# Side-chain changes in a minibinder against Leptospira immunity protein 53

The target is immunity protein 53 from Leptospira, or possibly one domain of it. The site is a set of strands bearing aromatic side chains, bordered by loops and a helix with many polar and acidic residues.

Target sequence: MKQEDIFNWLIQWYSNQCDGIWERENQINIYTVSNPGWTFKVGLKSTELENYEIESDLFETEETDWYFYFIRDSVYKASGDTSKLPILVEAFRSIWENKEFVFSSESETMFSWLMKWYESQCDGDWEHEYGIDINTKQDRGWQVKIEVNFTELDGVAIDHSLIQKGAGDWYSFSLKDGKFLAEGDPKKLRTILEKFKEIWMTYVDPEPRKN

The binder is a helical miniprotein of 75 residues that faces the site with helices 1 and 4.

Starting binder sequence: GKLTKEQKEQMARFVYIFGKRFFKDFDLYKRIVKEIKDNPNDSVDDLRYLLDEADDLSDKDYDLFVDAFEVFANR

Backbone model:
């Protein structure tokens, strides 16, 4: 039986919190750090966890195998190495649902390709200057920035494009000045990530996967 | 709370292993590790002061480093 994509849970959670107040006081943030790795933040003001506090252990077995999380000052914050982003979100779900944390490292998610892409750009220099920054907006929806400076996509330009299929069903993107910039309604995170992958495959790796 | 000598040594080892990948300037990094190890009053606020002198860190990396340190110190 196939496990649910944890980021679908997060998108649904986000949609459930949007009531005209929460999304204006709080954000979800997903961004890269130079270690290299990921940080995941969720604002908890005006939620059931507003006054809750917890800290994990620091889980570190080696330089490239680490993560931790905590709730403090009405914020869930978690960080981990390049492979840990799903775990950071799983831990949040476990706390939110008051259930035992169940780790599954083998499931594909909407972030799986981007995580591999990001890791492949990390060479001891690139990740200190460039990265990925994803956040929610006060008026709802996602903003995504992926920096492509000094990658094979650097120098490629794509004019701003808005794809709108109805009220509340939209996303937009551009590629210029070494940045992929995208925005979309609350349900468009997967669509945006897939668009970046499509652009990469079109301009950098046009060959289908062999054998 | 107060850190024992053993906790300070563990913190210095953590900073040495974990932090070397944040800093481009390895000599500055080694100085920071030595100051942490030698500082008898290693609190999070003292560490923030030391990290402010390492002007190579972005706000996000600074926050991550401090967050990791606080979690480690509360073990």
């Amino acid at each position: 039986m196939k496990q649910e994509d944890i980021f679908n849970w997060l998108i649904q959670w986000y949609s459930n919190q949007c009531d005209g107040i929460w999304e204006r006081e709080n954000q979800i943030n997903i961004y890269t750090v130079s270690n290299p790795g990921w940080t995941f933040k969720v604002g908890l003001k005006s939620t059931e966890l507003e006054n809750y506090e917890i800290e994990s252990d620091l889980f570190e077995t080696e330089e490239t195998d680490w993560y931790f999380y905590f709730i403090r000052d009405s914020v869930y914050k978690a960080s981990g190495d390049t492979s840990k982003l799903p775990i950071l979100v799983e831990a949040f779900r476990s706390i939110w649902e008051n259930k035992e944390f169940v780790f599954s490292s083998e499931s594909e998610t909407m972030f799986s390709w981007l995580m591999k892409w990001y890791e492949s750009q990390c060479d001891g220099d690139w990740e200190h200057e460039y990265g990925i920054d994803i956040n929610t907006k006060q008026d709802r929806g996602w903003q995504v920035k992926i920096e492509v400076n000094f990658t094979e996509l650097d120098g490629v330009a794509i004019d701003h494009s808005l794809i709108q299929k109805g009220a509340g069903d939209w996303y937009s993107f551009s590629l210029k000045d070494g940045k992929f910039l995208a925005e979309g309604d609350p349900k468009k995170l997967r669509t945006i990530l897939e668009k970046f992958k499509e652009i990469w495959m079109t301009y950098v790796d046009p060959e289908p996967r062999k054998n | 709370g107060k850190l024992t000598k053993e906790q300070k040594e563990q913190m210095a080892r953590f900073v040495y292993i974990f932090g070397k990948r944040f800093f481009k300037d390895f000599d500055l990094y080694k100085r920071i590790v030595k100051e942490i190890k030698d500082n008898p009053n290693d609190s999070v606020d003292d560490l923030r002061y030391l990290l402010d002198e390492a002007d190579d860190l972005s706000d996000k990396d600074y926050d991550l480093f401090v967050d990791a340190f606080e979690v480690f110190a509360n073990r």

Every structure and every effect on binding described here comes from computation, and none was measured. Each mutant is compared with the parent sequence, meaning the best design up to that point. Residues belong to the binder unless marked as the target's.

## Helix 4 and the charged rim

The first mutant combines K24E and K60R, and is about as likely to bind as the parent sequence, by the model. R60 does what the lysine did, resting against target Y31 and forming a salt bridge with target D133. K24, in a loop, lay against target H128 and paired with target E129; glutamate gives up both and sits near the like charge of target D125. This edge may be tolerant, or the changes may offset each other. Neither is kept.

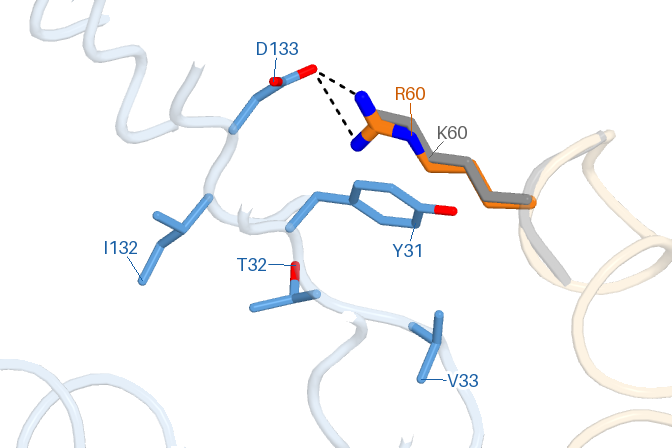
K60R beside target Y31, V33 and D133, with the old side chain in gray, the new one in orange and target residues in blue. These views use one predicted model apiece and draw its polar contacts as dashes; the text counts only contacts that most of the models share.

D61H with A68M is expected to hurt binding badly. In the parent sequence, D61 hydrogen-bonds to the side chain and backbone of target S34, while A68 lies against target F68. The mutant cannot be placed reliably on the target. Histidine may fail to reproduce the hydrogen bonds, or methionine may crowd a spot sized for alanine, but the pair leaves the cause open.

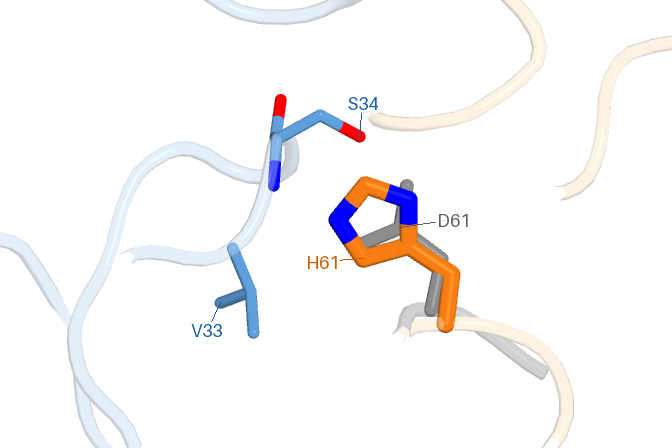
D61H next to target V33 and S34.

D67Y is predicted to diminish binding. The aspartate on helix 4 touches target F68, F70 and K77, making a salt bridge with the lysine. With tyrosine, the binder's position becomes uncertain. Aromatic neighbors might seem to invite another ring, but the result suggests that a small side chain with a complementary charge suits this spot better.

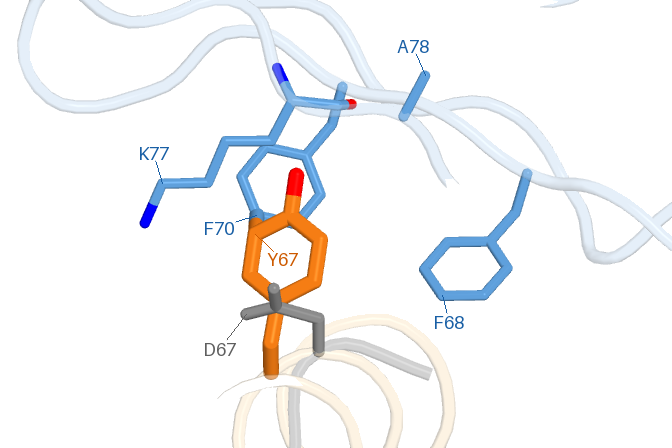
D67Y among target F68, F70 and K77.

## Around target W66 and L58

A mutant carrying F18W and D61V is far less likely to bind, by the model. F18 on helix 1 rests on target W66, and tryptophan would need more room there. Valine at 61 cannot make the side-chain hydrogen bonds to target S34. No dependable arrangement emerges for the complex. Both mutants that remove D61 fare very poorly, which hints at its importance, although each has a second change.

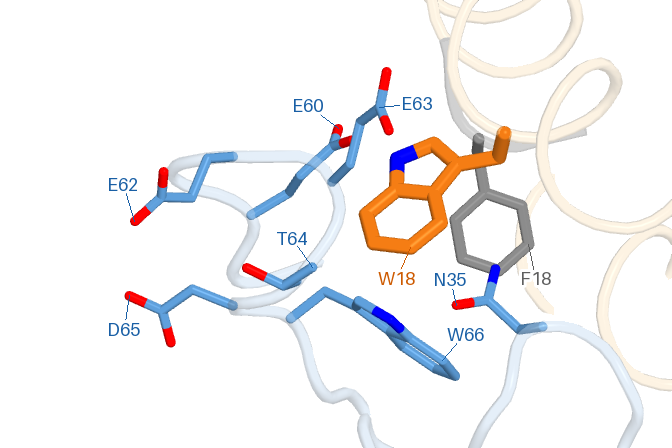
F18W laid onto the parent sequence's pose, near target N35, E60, E63 and W66.

F18Q alone leaves predicted binding essentially unchanged. Glutamine stays against target W66 and adds hydrogen bonds to target N35 and the backbone of target E63. Elsewhere, E70 loses its salt bridge with target R72. Polar groups must shed water to enter an interface, so the new bonds may only balance the costs. The parent sequence stays as it is.

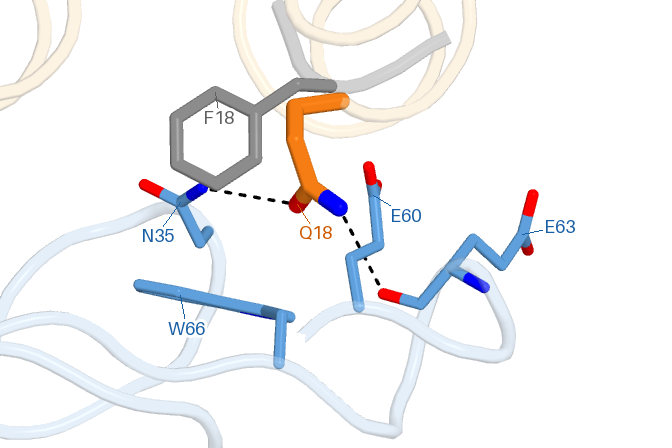
F18Q with target N35, E60, E63 and W66.

F72V is expected to help binding. On helix 4, valine touches target L58 just as phenylalanine did, and neighboring V71 gains contact with target E55. The smaller side chain may let this end of the helix settle more comfortably while still offering the leucine a hydrophobic partner. V72 joins the parent sequence.

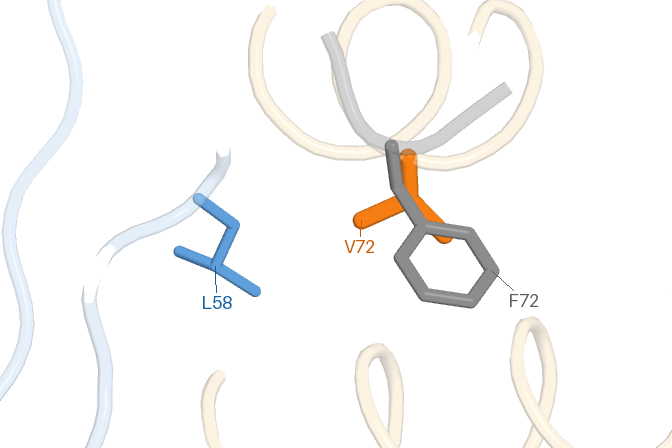
F72V beside target L58.

Together, F18Q and F22N are predicted to boost binding. In the current parent sequence, F18 only grazes target N35, and F22 leans on it. Both new amides hydrogen-bond to that asparagine. Q18 also lies against target W66 and hydrogen-bonds to target E60, W66 and the E63 backbone. Among other shifts, F14 reaches target W66, V71 trades target E55 and L58 for target F70, and E70 loses its salt bridge.

Amides both donate and accept hydrogen bonds, which plausibly suits these polar loops. Since F18Q was neutral before V72 was present, the gain could come from N22 or from the combination. Both changes are carried forward.

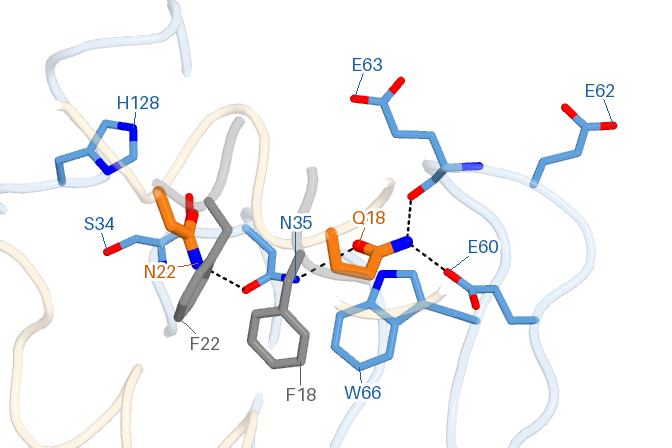
F18Q and F22N among target S34, N35, E60, E63, W66 and H128.

## Contacts with the target's strands and flanking loops

V71P with V72E is predicted to diminish binding sharply. V71 had rested on target F68 and F70, and V72 on target L58; the mutant has no trustworthy placement. Proline lacks the backbone NH that a helix uses for hydrogen bonding, and glutamate would put a charge beside leucine. Either could be responsible.

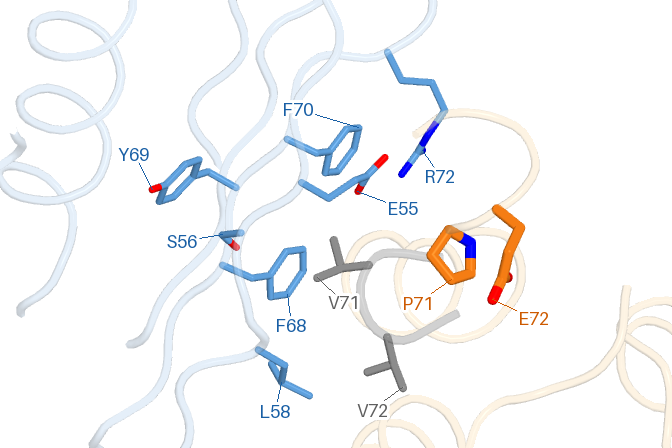
V71P and V72E laid onto the parent sequence's pose, near target E55, L58, F68 and F70.

Pairing R21V with L64I makes the design much less likely to bind, by the model. R21 on helix 1 hydrogen-bonds to the backbone of target N35, pairs with target E63, and bonds through its own backbone to target H128. L64 on helix 4 nestles among target V33, W66 and F68. How the mutant would sit is unclear. Valine lacks arginine's reach and charge, while isoleucine branches nearer the backbone and may fit the hydrophobic patch less well.

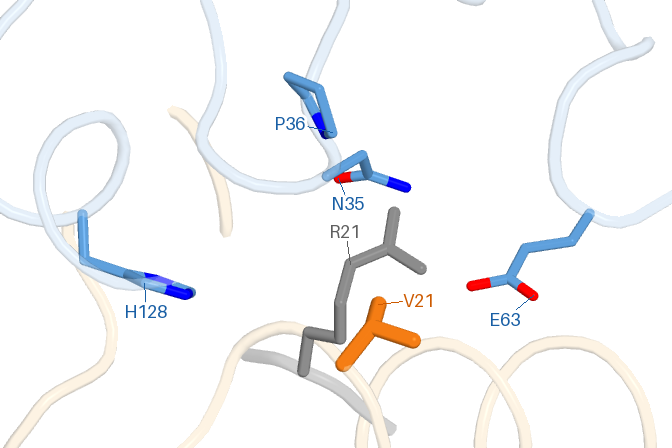
R21V laid onto the parent sequence's pose, with target N35, P36, E63 and H128.

V71L is expected to hurt binding. Leucine keeps valine's contact with target F68 but leaves target F70 for target E55 and L58. Q18 loses its hydrogen bond to target W66, and R75 its contact with target D57. Gains elsewhere, including a salt bridge from K24 to target E129, apparently do not compensate. The longer side chain may nudge the whole binder, so valine stays.

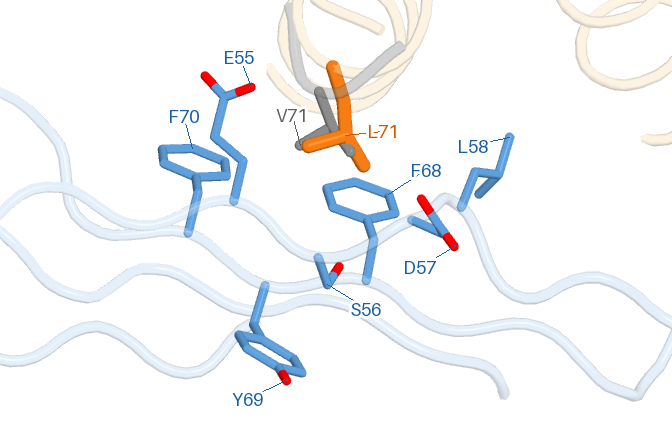
V71L among target E55, L58, F68 and F70.

The single change D63Y is predicted to diminish binding greatly. D63 on helix 4 only brushes target K77, yet the mutant cannot be positioned with confidence. The contacts do not explain so large an effect, though lost charge attraction or added bulk might contribute.

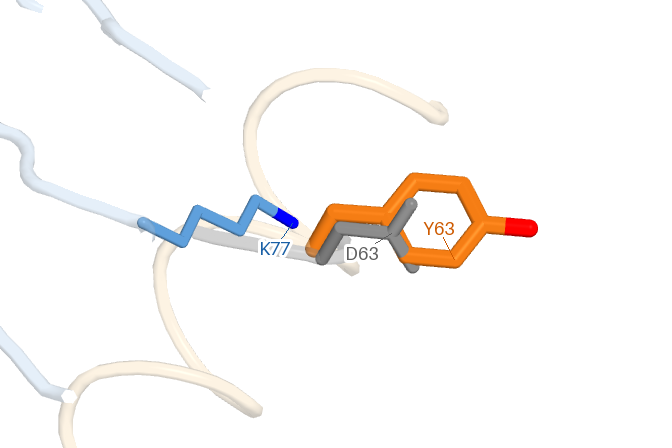
D63Y laid onto the parent sequence's pose, beside target K77.

With Q18D and K24I, the design is less likely to bind, by the model. Neither new residue holds a lasting contact with the target. K24 had only skimmed target H128, whereas Q18 had hydrogen-bonded to target N35, E60, E63 and W66. R21 also loses its bond to the target N35 backbone. Aspartate is shorter than glutamine and brings negative charge to an acidic region, a plausible cause, although K24I may share the blame.

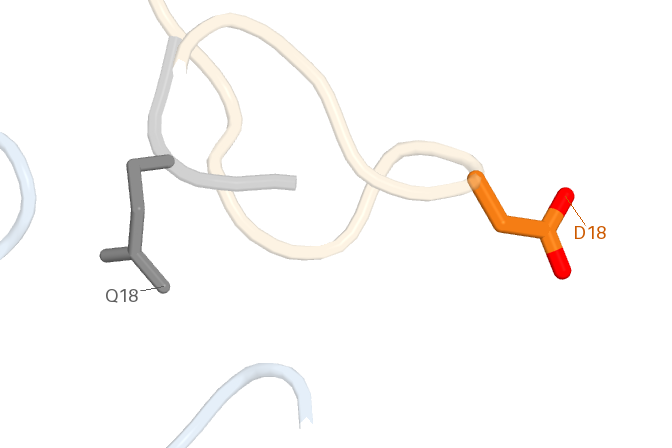
Q18D with the old binder laid onto the new pose, and no target residue close enough to draw.

R21Y plus E70D is expected to hurt binding severely. Tyrosine cannot replace arginine's salt bridge with target E63, and may also lose the bond to the target N35 backbone. On helix 4, E70 had touched target R72, which the shorter aspartate may not reach. The mutant's modelled complex is too uncertain to tell these explanations apart.

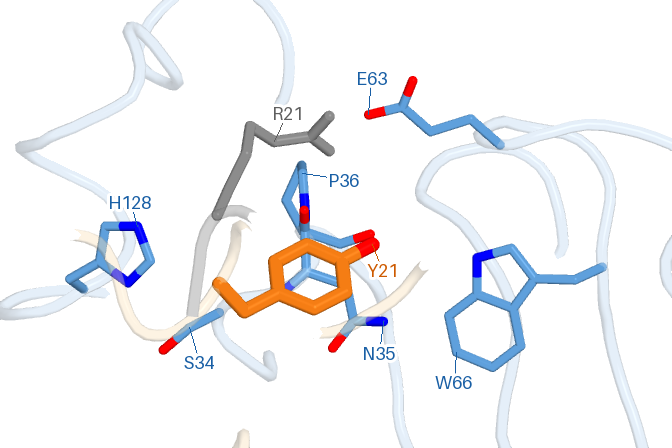
R21Y laid onto the parent sequence's pose, near target N35, E63, W66 and H128.

## An outlying loop and the two contact helices

D42F makes the design more likely to bind, by the model. This loop position has no steady contact with the target before or after. At the interface, N22 gains contact with target N35, a hydrogen bond to its backbone, and a bond from its own backbone to target H128, while Q18 loses its bond to target W66. The effect seems indirect, and the contacts do not reveal how it arises. F42 enters the parent sequence.

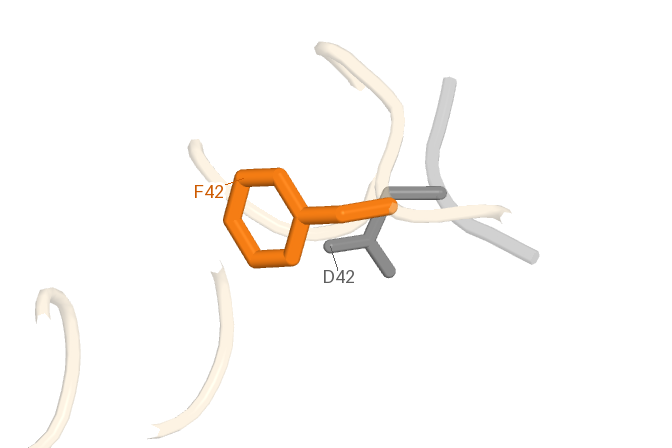
D42F, with no target residue near enough to be shown.

V71K is predicted to diminish binding steeply. Valine here touches target D57, F68 and F70, and the lysine mutant finds no reliable position. Despite the acidic residues nearby, a long, charged side chain probably fits poorly against the rings. Taken with the leucine and proline mutants, this points to a compact hydrophobic residue that leaves the helix intact.

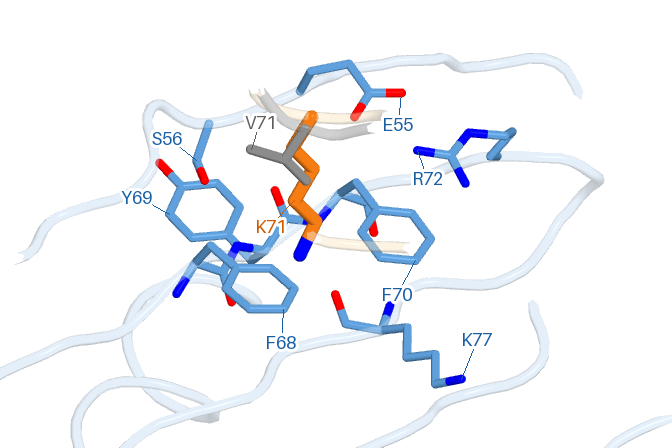
V71K laid onto the parent sequence's pose, near target E55, F68, F70, R72 and K77.

Q10W and R21L, both on helix 1, are together expected to hurt binding. W10 touches target L58 and E60 but lacks glutamine's hydrogen bond to the target L58 backbone. L21 gives up the salt bridge with target E63 and meets target G124 instead. Q18 also loses its bonds to target N35 and E63, although D63 gains a salt bridge with target K77. Every mutant replacing R21 falls behind, suggesting that its length and charge matter, but none changes it alone.

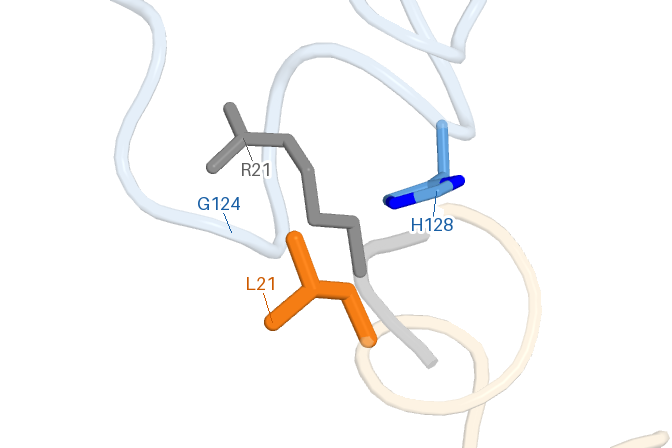
R21L with the old binder laid onto the new pose, beside target G124 and H128.

The combination of I17R and E70F is predicted to boost binding. I17 touched only target E63, whereas R17 stretches along target E60, E62 and E63 and forms a salt bridge with target E60, which R13 relinquishes. At 70, phenylalanine forgoes the salt bridge with target R72 and lies against target E55, F70 and R72. A positive charge plausibly suits the acidic stretch, and a ring can cover more of the strand surface. Both changes are kept, though this mutant cannot divide the credit.

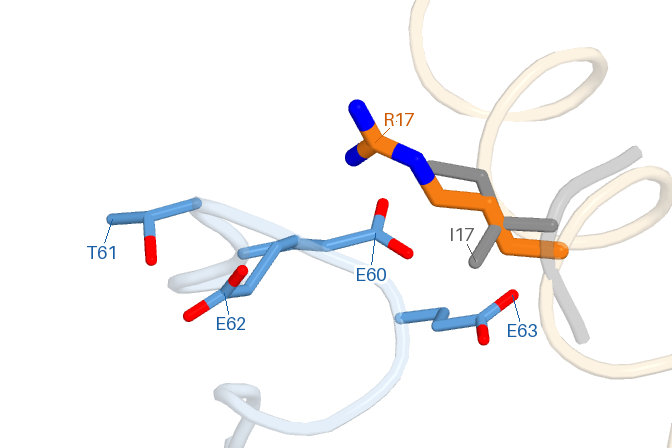
I17R along target E60, T61, E62 and E63.

Changing that position back with F70E leaves the design less likely to bind, by the model. Glutamate restores the salt bridge with target R72 but loses the ring's broader contact. Q18 also loses its hydrogen bond to target W66, and N22 its hold on target N35. Because R17 is unchanged, this comparison isolates a benefit from phenylalanine, perhaps because covering surface is worth more here than an ion pair. The binder keeps F70.

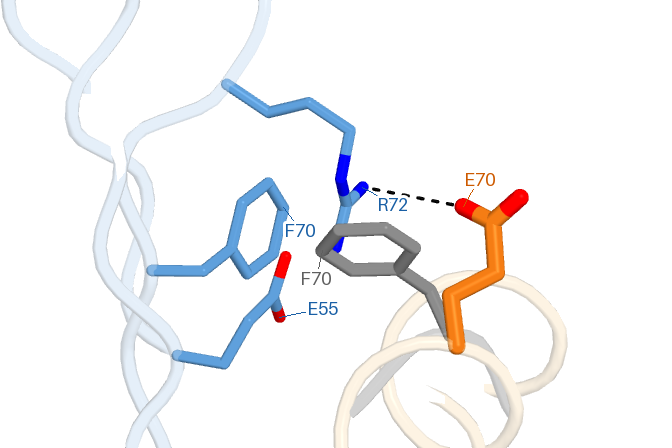
F70E on the binder, facing target E55, F70 and R72.

## The interface as a whole

The best design carries I17R, F18Q, F22N, D42F, E70F and F72V. By the model, it is far more likely to bind than the starting sequence, and its interface is predicted with confidence.

Final binder sequence: GKLTKEQKEQMARFVYRQGKRNFKDFDLYKRIVKEIKDNPNFSVDDLRYLLDEADDLSDKDYDLFVDAFFVVANR

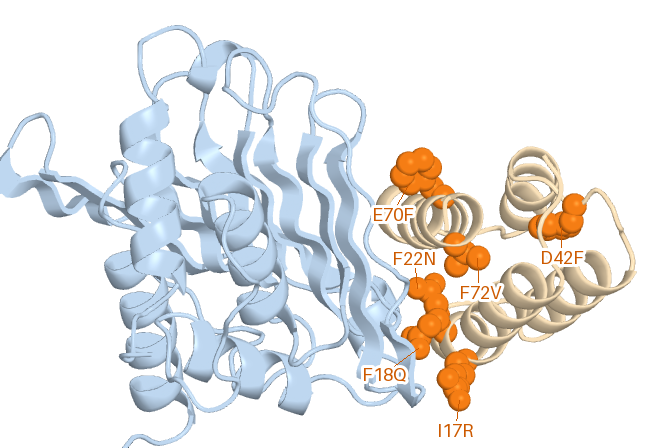
The final complex, with the target in pale blue, the binder in pale orange and side chains that differ from the start as orange spheres.

On helix 4, the predictions favor hydrophobic side chains of well-matched size. L64 and A68 cover the patch formed by target V33, W66 and F68, phenylalanine at 70 lies over target F70 and R72, and compact valines at 71 and 72 sit by target F68 and L58. Aspartates are favored alongside them, at 61 for hydrogen bonds to target S34 and at 63 and 67 near target K77.

On helix 1, the predictions favor polar partners for the target's loops and acidic stretch: amides at 18 and 22 around target N35, and arginines at 17 and 21 near target E60 and E63. Support for these, as for positions 61, 64 and 68, comes from paired changes. Phenylalanine at 42 is also favored, for reasons that remain unclear.

The predictions argue against longer side chains at 71 and tyrosine at 63 or 67. With less certainty about the individual changes, they also discourage proline at 71, acidic residues at 18 or 72, and the loss of R21 or D61.